# Fitting a minibinder to the Toprim domain of ribonuclease M5

A methionine stands out on one helix of the target, part of a hydrophobic patch that extends to a neighbouring strand and is bordered by lysines. The target is the Toprim domain of ribonuclease M5 from Mycoplasma mycoides subsp. mycoides SC, and its partner is a 91-residue minibinder. All structures and binding effects here are computed, not measured.

Target: KQIIIVEGKTDTDKLKSIYGNDLKTIQTKGLSLNKKTLEMIEEFNNKMGVIIFTDPDGAGKKIRQTIIDYLDNKVLNAFIKKDDINKTSKKIGIA

Starting binder: SREYLIAAQRLLGGAEFIVAAAGGDVSRLSNAEQNRVEDYWEDSLQSFMEYLAKDPDDDSPAVLRMPRKLIAFADYIVEIGRVKEARRAAQ

Backbone model:
């Protein structure tokens, strides 16, 4: 039931092809994570839970760290490397 | 960037229209209708997040209402998920 934070449309398409179209995402490519966008992510984390699915380094790591710092490590998340997606299919949705 | 706000409003309006036509009961929606509601909501959320990123200083009433509307509508999205799971289990 969680919403998944991804970098771009390619990530959304890949996840939906593997886990079905019921999976919901927010794409962060081109977004600045300002106070207003982070507040919305916090509200969705409180209502549904949020999983962070971004690249393990580069811009993806910065996005993940920014969100984690704002949420004070209260987010339910999986730090999934794109190349490990098949190995983590059972872990998406785990508290 | 005003385009993103307008798109977000229209997409959420579409999702709201479909749910309202079912009397607020998403279990009356077909799978296809449920998918359309979910797609409209997800696309609306994405468009609005992009608008906030581009125009963080817009405190107009329409912009201030959108987060509340999107978050409240998520209750329907969660319920659609429950209905879909129940339908799959009944097969």
């Amino acid at each position: 039931k969680q919403i998944i934070i991804v970098e771009g449309k390619t990530d959304t398409d890949k996840l939906k092809s593997i886990y079905g179209n019921d999976l919901k995402t927010i794409q962060t490519k081109g977004l600045s994570l300002n106070k207003k966008t982070l507040e919305m992510i916090e509200e969705f984390n409180n209502k549904m839970g949020v999983i962070i699915f971004t690249d393990p380094d580069g811009a993806g790591k910065k996005i993940r760290q920014t969100i984690i710092d704002y949420l004070d490590n209260k987010v339910l998340n999986a730090f999934i490397k794109k190349d490990d997606i098949n190995k983590t299919s059972k872990k998406i949705g785990i508290a | 960037s005003r385009e993103y706000l307008i798109a977000a409003q229209r997409l959420l309006g579409g999702a709201e229209f479909i749910v309202a036509a079912a009397g607020g009961d998403v279990s009356r929606l077909s799978n296809a209708e449920q998918n359309r509601v979910e797609d409209y909501w997800e696309d609306s959320l994405q468009s609005f997040m992009e608008y906030l990123a581009k125009d963080p200083d817009d405190d107009s009433p329409a912009v201030l209402r959108m987060p509340r509307k999107l978050i409240a509508f998520a209750d329907y999205i969660v319920e659609i998920g429950r209905v879909k799971e129940a339908r799959r289990a009944a097969q």

That methionine is M40, joined in the patch by target I26 and F44. The binder covers them with helices 2 and 3, while the intervening loop meets target K36. Each variant is made from the baseline, the best design so far.

## 1. Q46S

Binder Q46, in helix 2, lies against target Q27 and hydrogen-bonds to its backbone. If the binder takes on Q46S, its predicted engagement is greatly impaired. Serine bonds to target K29 instead, and is probably too short to reach the strand's backbone.

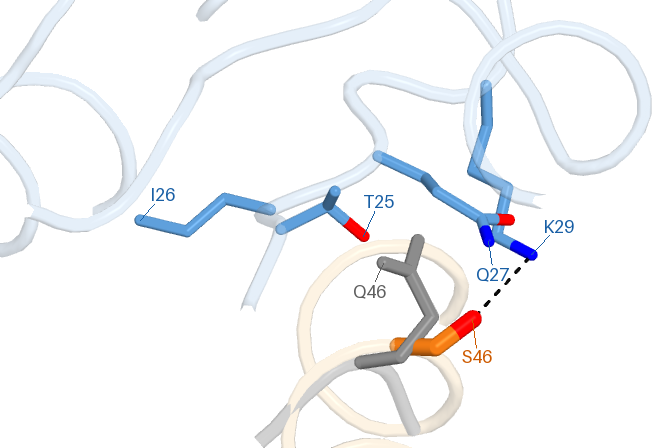
Q46S beside target T25, I26, Q27 and K29, with the old side chain gray, the new one orange and target residues blue. Only one of the repeated predictions is pictured each time, with dashes for its possible hydrogen bonds; the description keeps to bonds found in a majority of the models.

## 2. D59I

In the binder's loop, D59 forms a salt bridge with target K36. Relative to the baseline, D59I is predicted to be detrimental. Isoleucine only grazes the lysine, and the missing charge pair is the likely cost.

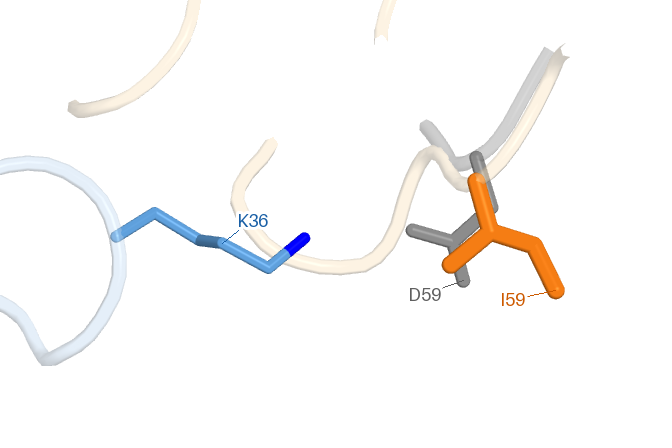
D59I beside target K36.

## 3. L45M

Binder L45 rests on target I26 and F44 from helix 2. Here L45M sharply lowers computed binding. Methionine keeps F44 but trades I26 for M40, while binder E42 and Q46 lose their bonds to the target backbone. The longer side chain may push the helix off the strand.

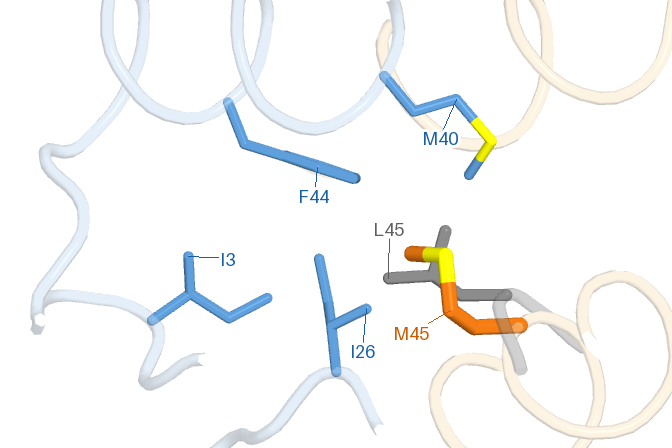
L45M among target I3, I26, M40 and F44.

## 4. M49W and R88V

Binder M49, in helix 2, contacts target I26, T37 and M40, while R88, in helix 3, pairs with target D22. Modelled together, M49W and R88V appear to impair binding slightly. Tryptophan leaves M40 and reaches target L33 and I41; valine makes no lasting contact. Either the bulky ring or the lost salt bridge could be responsible.

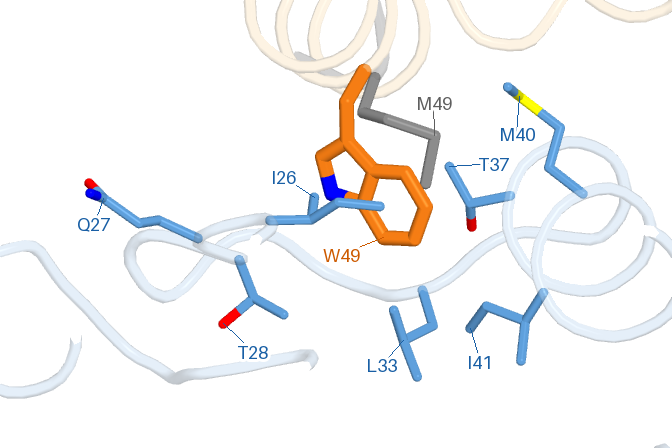
M49W among target I26, L33, T37, M40 and I41.

## 5. N35R

Binder N35, in helix 2, has no stable partner on the target. Versus the baseline, the N35R variant is predicted to be the stronger binder. Arginine lies against target N21, so its extra reach probably helps, as may its charge near target D22. N35R joins the baseline.

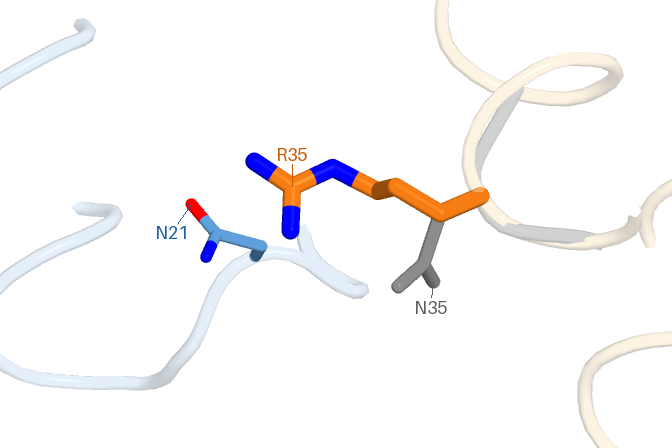
N35R beside target N21.

## 6. M49Y and A53S

In this baseline, binder M49 touches target I26, T37, M40 and I41, and A53, a turn along, touches L31 and S32. With M49Y and A53S, engagement is expected to be severely impaired. Tyrosine exchanges M40 and I41 for target T28 and L31, while serine keeps its neighbours and adds a backbone hydrogen bond to S32. The ring may fit poorly, though neither edit is tested alone.

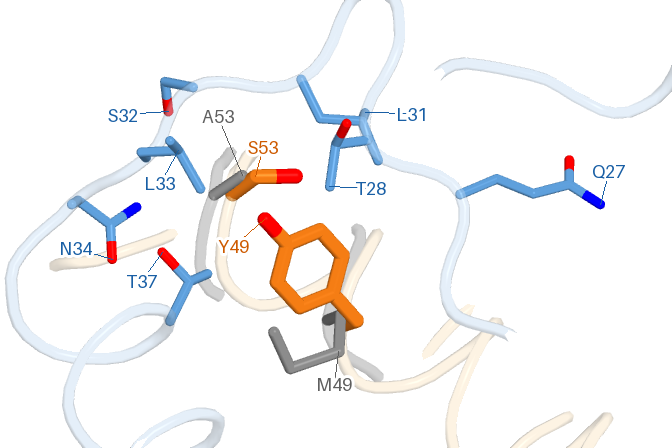
M49Y and A53S near target T28, L31, S32 and T37.

## 7. E42Y

Binder E42, in helix 2, pairs with target K16, leans on K24 and hydrogen-bonds to T25. E42Y is predicted to be about neutral, and is not kept. Tyrosine lies on target K24 and I26, and binder D39 gains a salt bridge to K24, which together may offset the lost polar contacts.

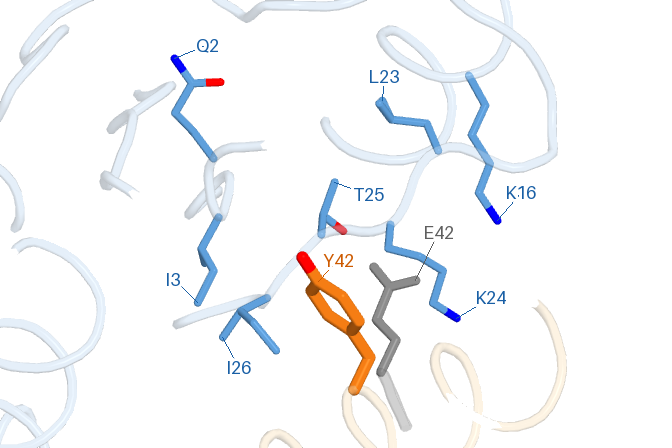
E42Y near target K16, K24, T25 and I26.

## 8. L45V

This edit shortens binder L45, which sits on target I26 and F44. Here L45V keeps computed binding roughly steady, and the baseline stays. Valine holds both contacts, and binder W41 gains target I3 and M48, so a smaller branched side chain seems sufficient.

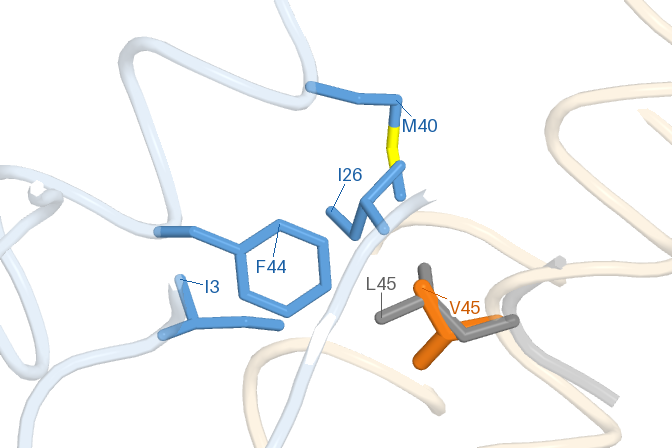
L45V among target I3, I26, M40 and F44.

## 9. L52Q

Late in helix 2, binder L52 rests against target K36, and its backbone bonds to N34. When modelled, L52Q appears to impair binding. Glutamine keeps both contacts and adds hydrogen bonds to target T37, but binder M49, E50 and A53 each lose some packing. The new bonds may not repay the cost of taking an amide out of water.

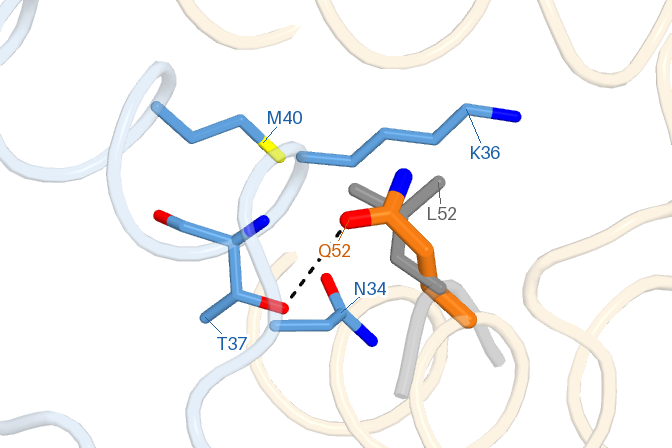
L52Q beside target N34, K36, T37 and M40.

## 10. Q46S

With R35 now present, serine again replaces binder Q46, which bonds to the backbone of target Q27. Versus the baseline, this variant is expected to be the weaker binder. Serine again turns to target K29, reinforcing the inference that glutamine's reach to the strand matters.

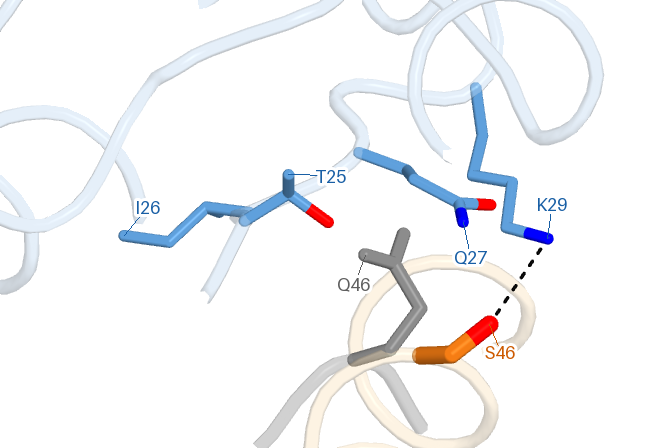
Q46S beside target T25, I26, Q27 and K29.

## 11. R35S and P67Y

Binder R35 touches target N21, and P67, in helix 3, touches M40. If the binder takes on R35S and P67Y, its predicted engagement is essentially preserved. Serine only brushes target D22, whereas tyrosine lies against E39 and M40 and bonds to their backbone. A gain may be cancelling a loss; neither edit is kept.

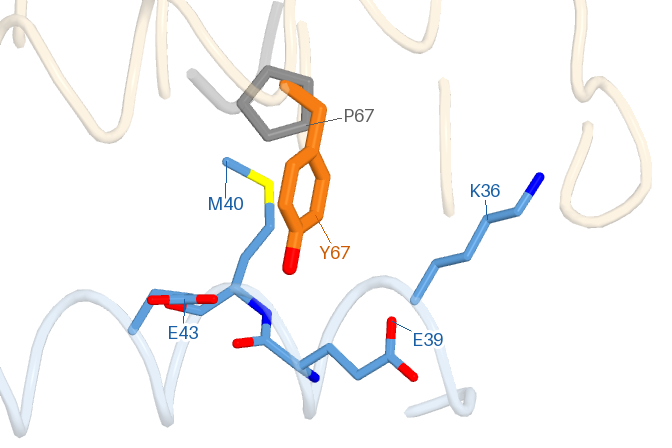
P67Y beside target K36, E39, M40 and E43.

## 12. L52E and L70I

Binder L52 contacts target N34 and K36, while L70, in helix 3, just skims M40 and F44. Together, L52E and L70I are predicted to be detrimental. Glutamate forms a salt bridge with K36 but loses the backbone bond to N34, and isoleucine settles on M40. As with L52Q, polarity at 52 may be unwelcome, although L70I could contribute.

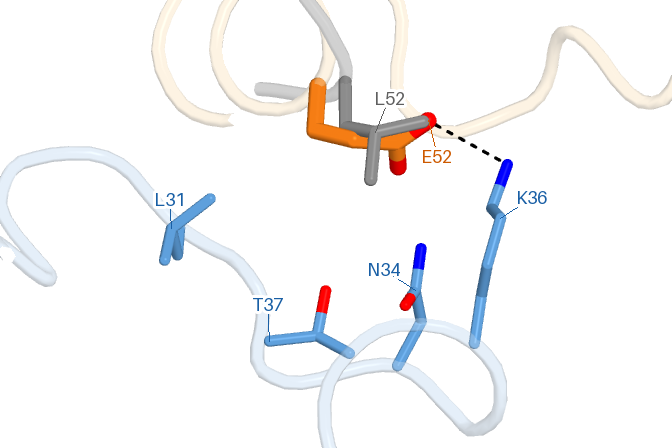
L52E near target L31, N34, K36 and T37, with the old binder overlaid on the new pose.

## 13. E38K

Binder E38, in helix 2, pairs with target K24 but sits near the like charge of D22. Here E38K lowers computed binding substantially. Lysine pairs with D22 and abandons K24, and binder E42 loses its hydrogen bonds to target T25. Holding K24 seems to matter more than relieving the repulsion.

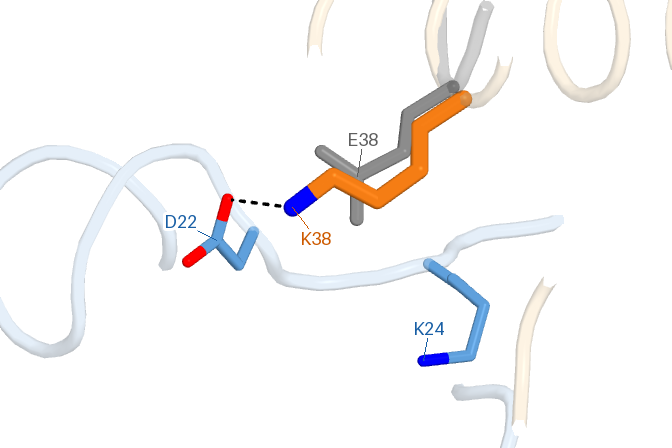
E38K beside target D22 and K24.

## 14. L45V and P67M

Binder L45 covers target I26 and F44, and P67 meets M40. Modelled together, L45V and P67M appear to enhance binding slightly. Valine retains leucine's partners, while methionine spreads across target K36, E39 and M40. Since L45V alone is about neutral, the gain plausibly comes from methionine or from the combination. Both edits join the baseline.

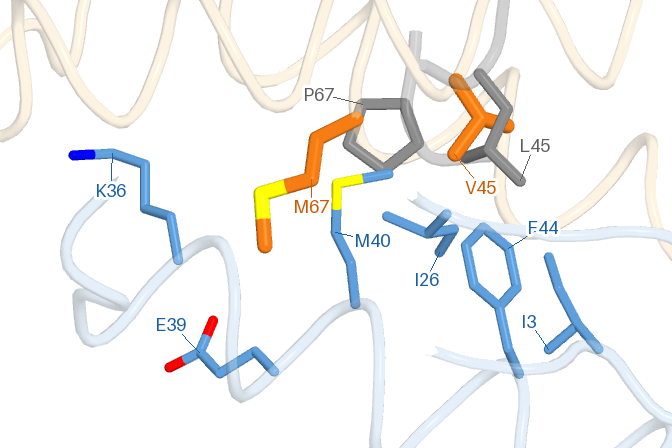
L45V and P67M among target I26, K36, E39, M40 and F44.

## 15. E38D

This edit shortens binder E38, still paired with target K24 and close to D22. The E38D variant is predicted to bind about as well as the baseline, and is not kept. Aspartate preserves the same contacts, suggesting that charge matters more than length here.

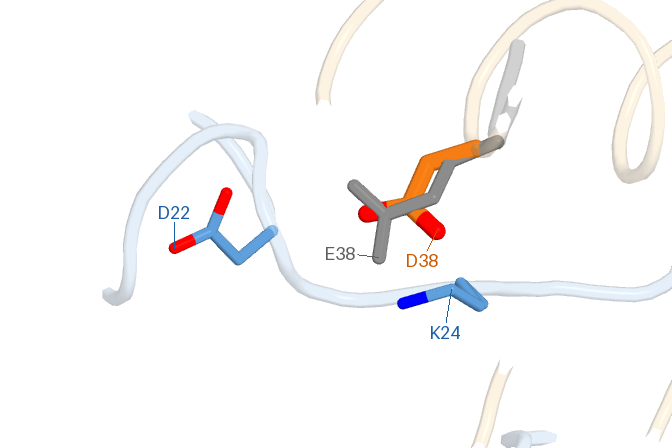
E38D beside target D22 and K24.

## 16. M49L

Binder M49 now lies against target I26, T37 and M40. With M49L, engagement is expected to be enhanced. Leucine keeps I26 and T37 and swaps M40 for target L31; its compact, branched shape may suit the space between strand, loop and helix. M49L joins the baseline.

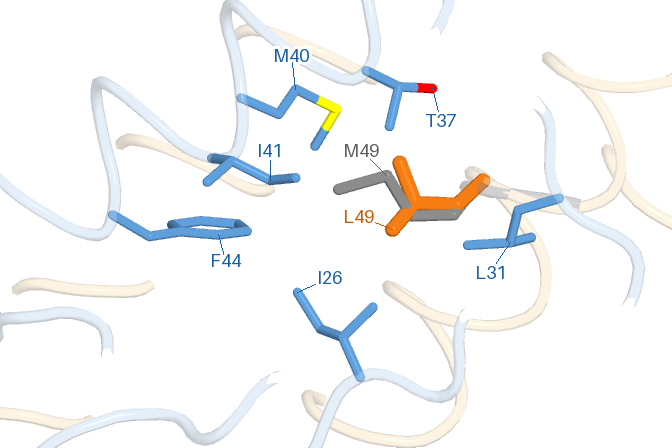
M49L among target I26, L31, T37 and M40.

## What the target wants

The best design carries N35R, L45V, M49L and P67M. It is predicted to bind far better than the starting design, and its interface is modelled with confidence.

Final binder: SREYLIAAQRLLGGAEFIVAAAGGDVSRLSNAEQRRVEDYWEDSVQSFLEYLAKDPDDDSPAVLRMMRKLIAFADYIVEIGRVKEARRAAQ

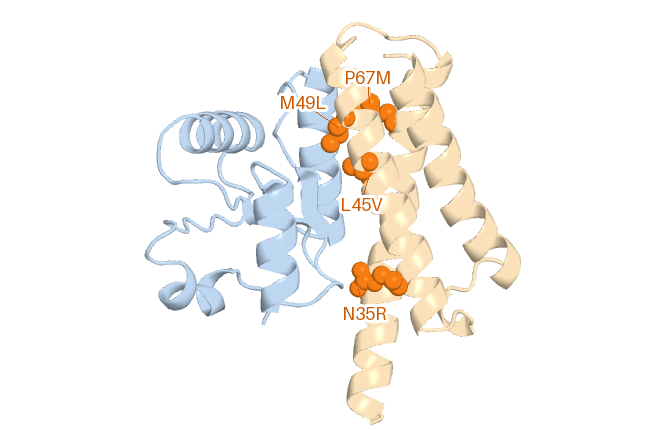
The final complex, with the target pale blue, the binder pale orange and side chains that differ from the start as orange spheres.

The predictions favor a hydrophobic centre with compact, branched side chains: valine or leucine at binder position 45, over target I26 and F44, and leucine at 49. Binder W41, F48 and I71 also cover the patch, though they are never varied. Methionine at 67 seems a modest help against the target helix.

Around that centre, they favor binder Q46 reaching the backbone of target Q27, an acid at 38 for target K24, D59 for target K36, and arginine at 35 near target N21. Binder position 42 accepts glutamate or tyrosine.

They disfavor serine at binder position 46, methionine at 45, lysine at 38 and isoleucine at 59. Polar replacements for L52 and aromatic rings at 49 also look unfavorable, though the evidence against the rings comes only from paired edits.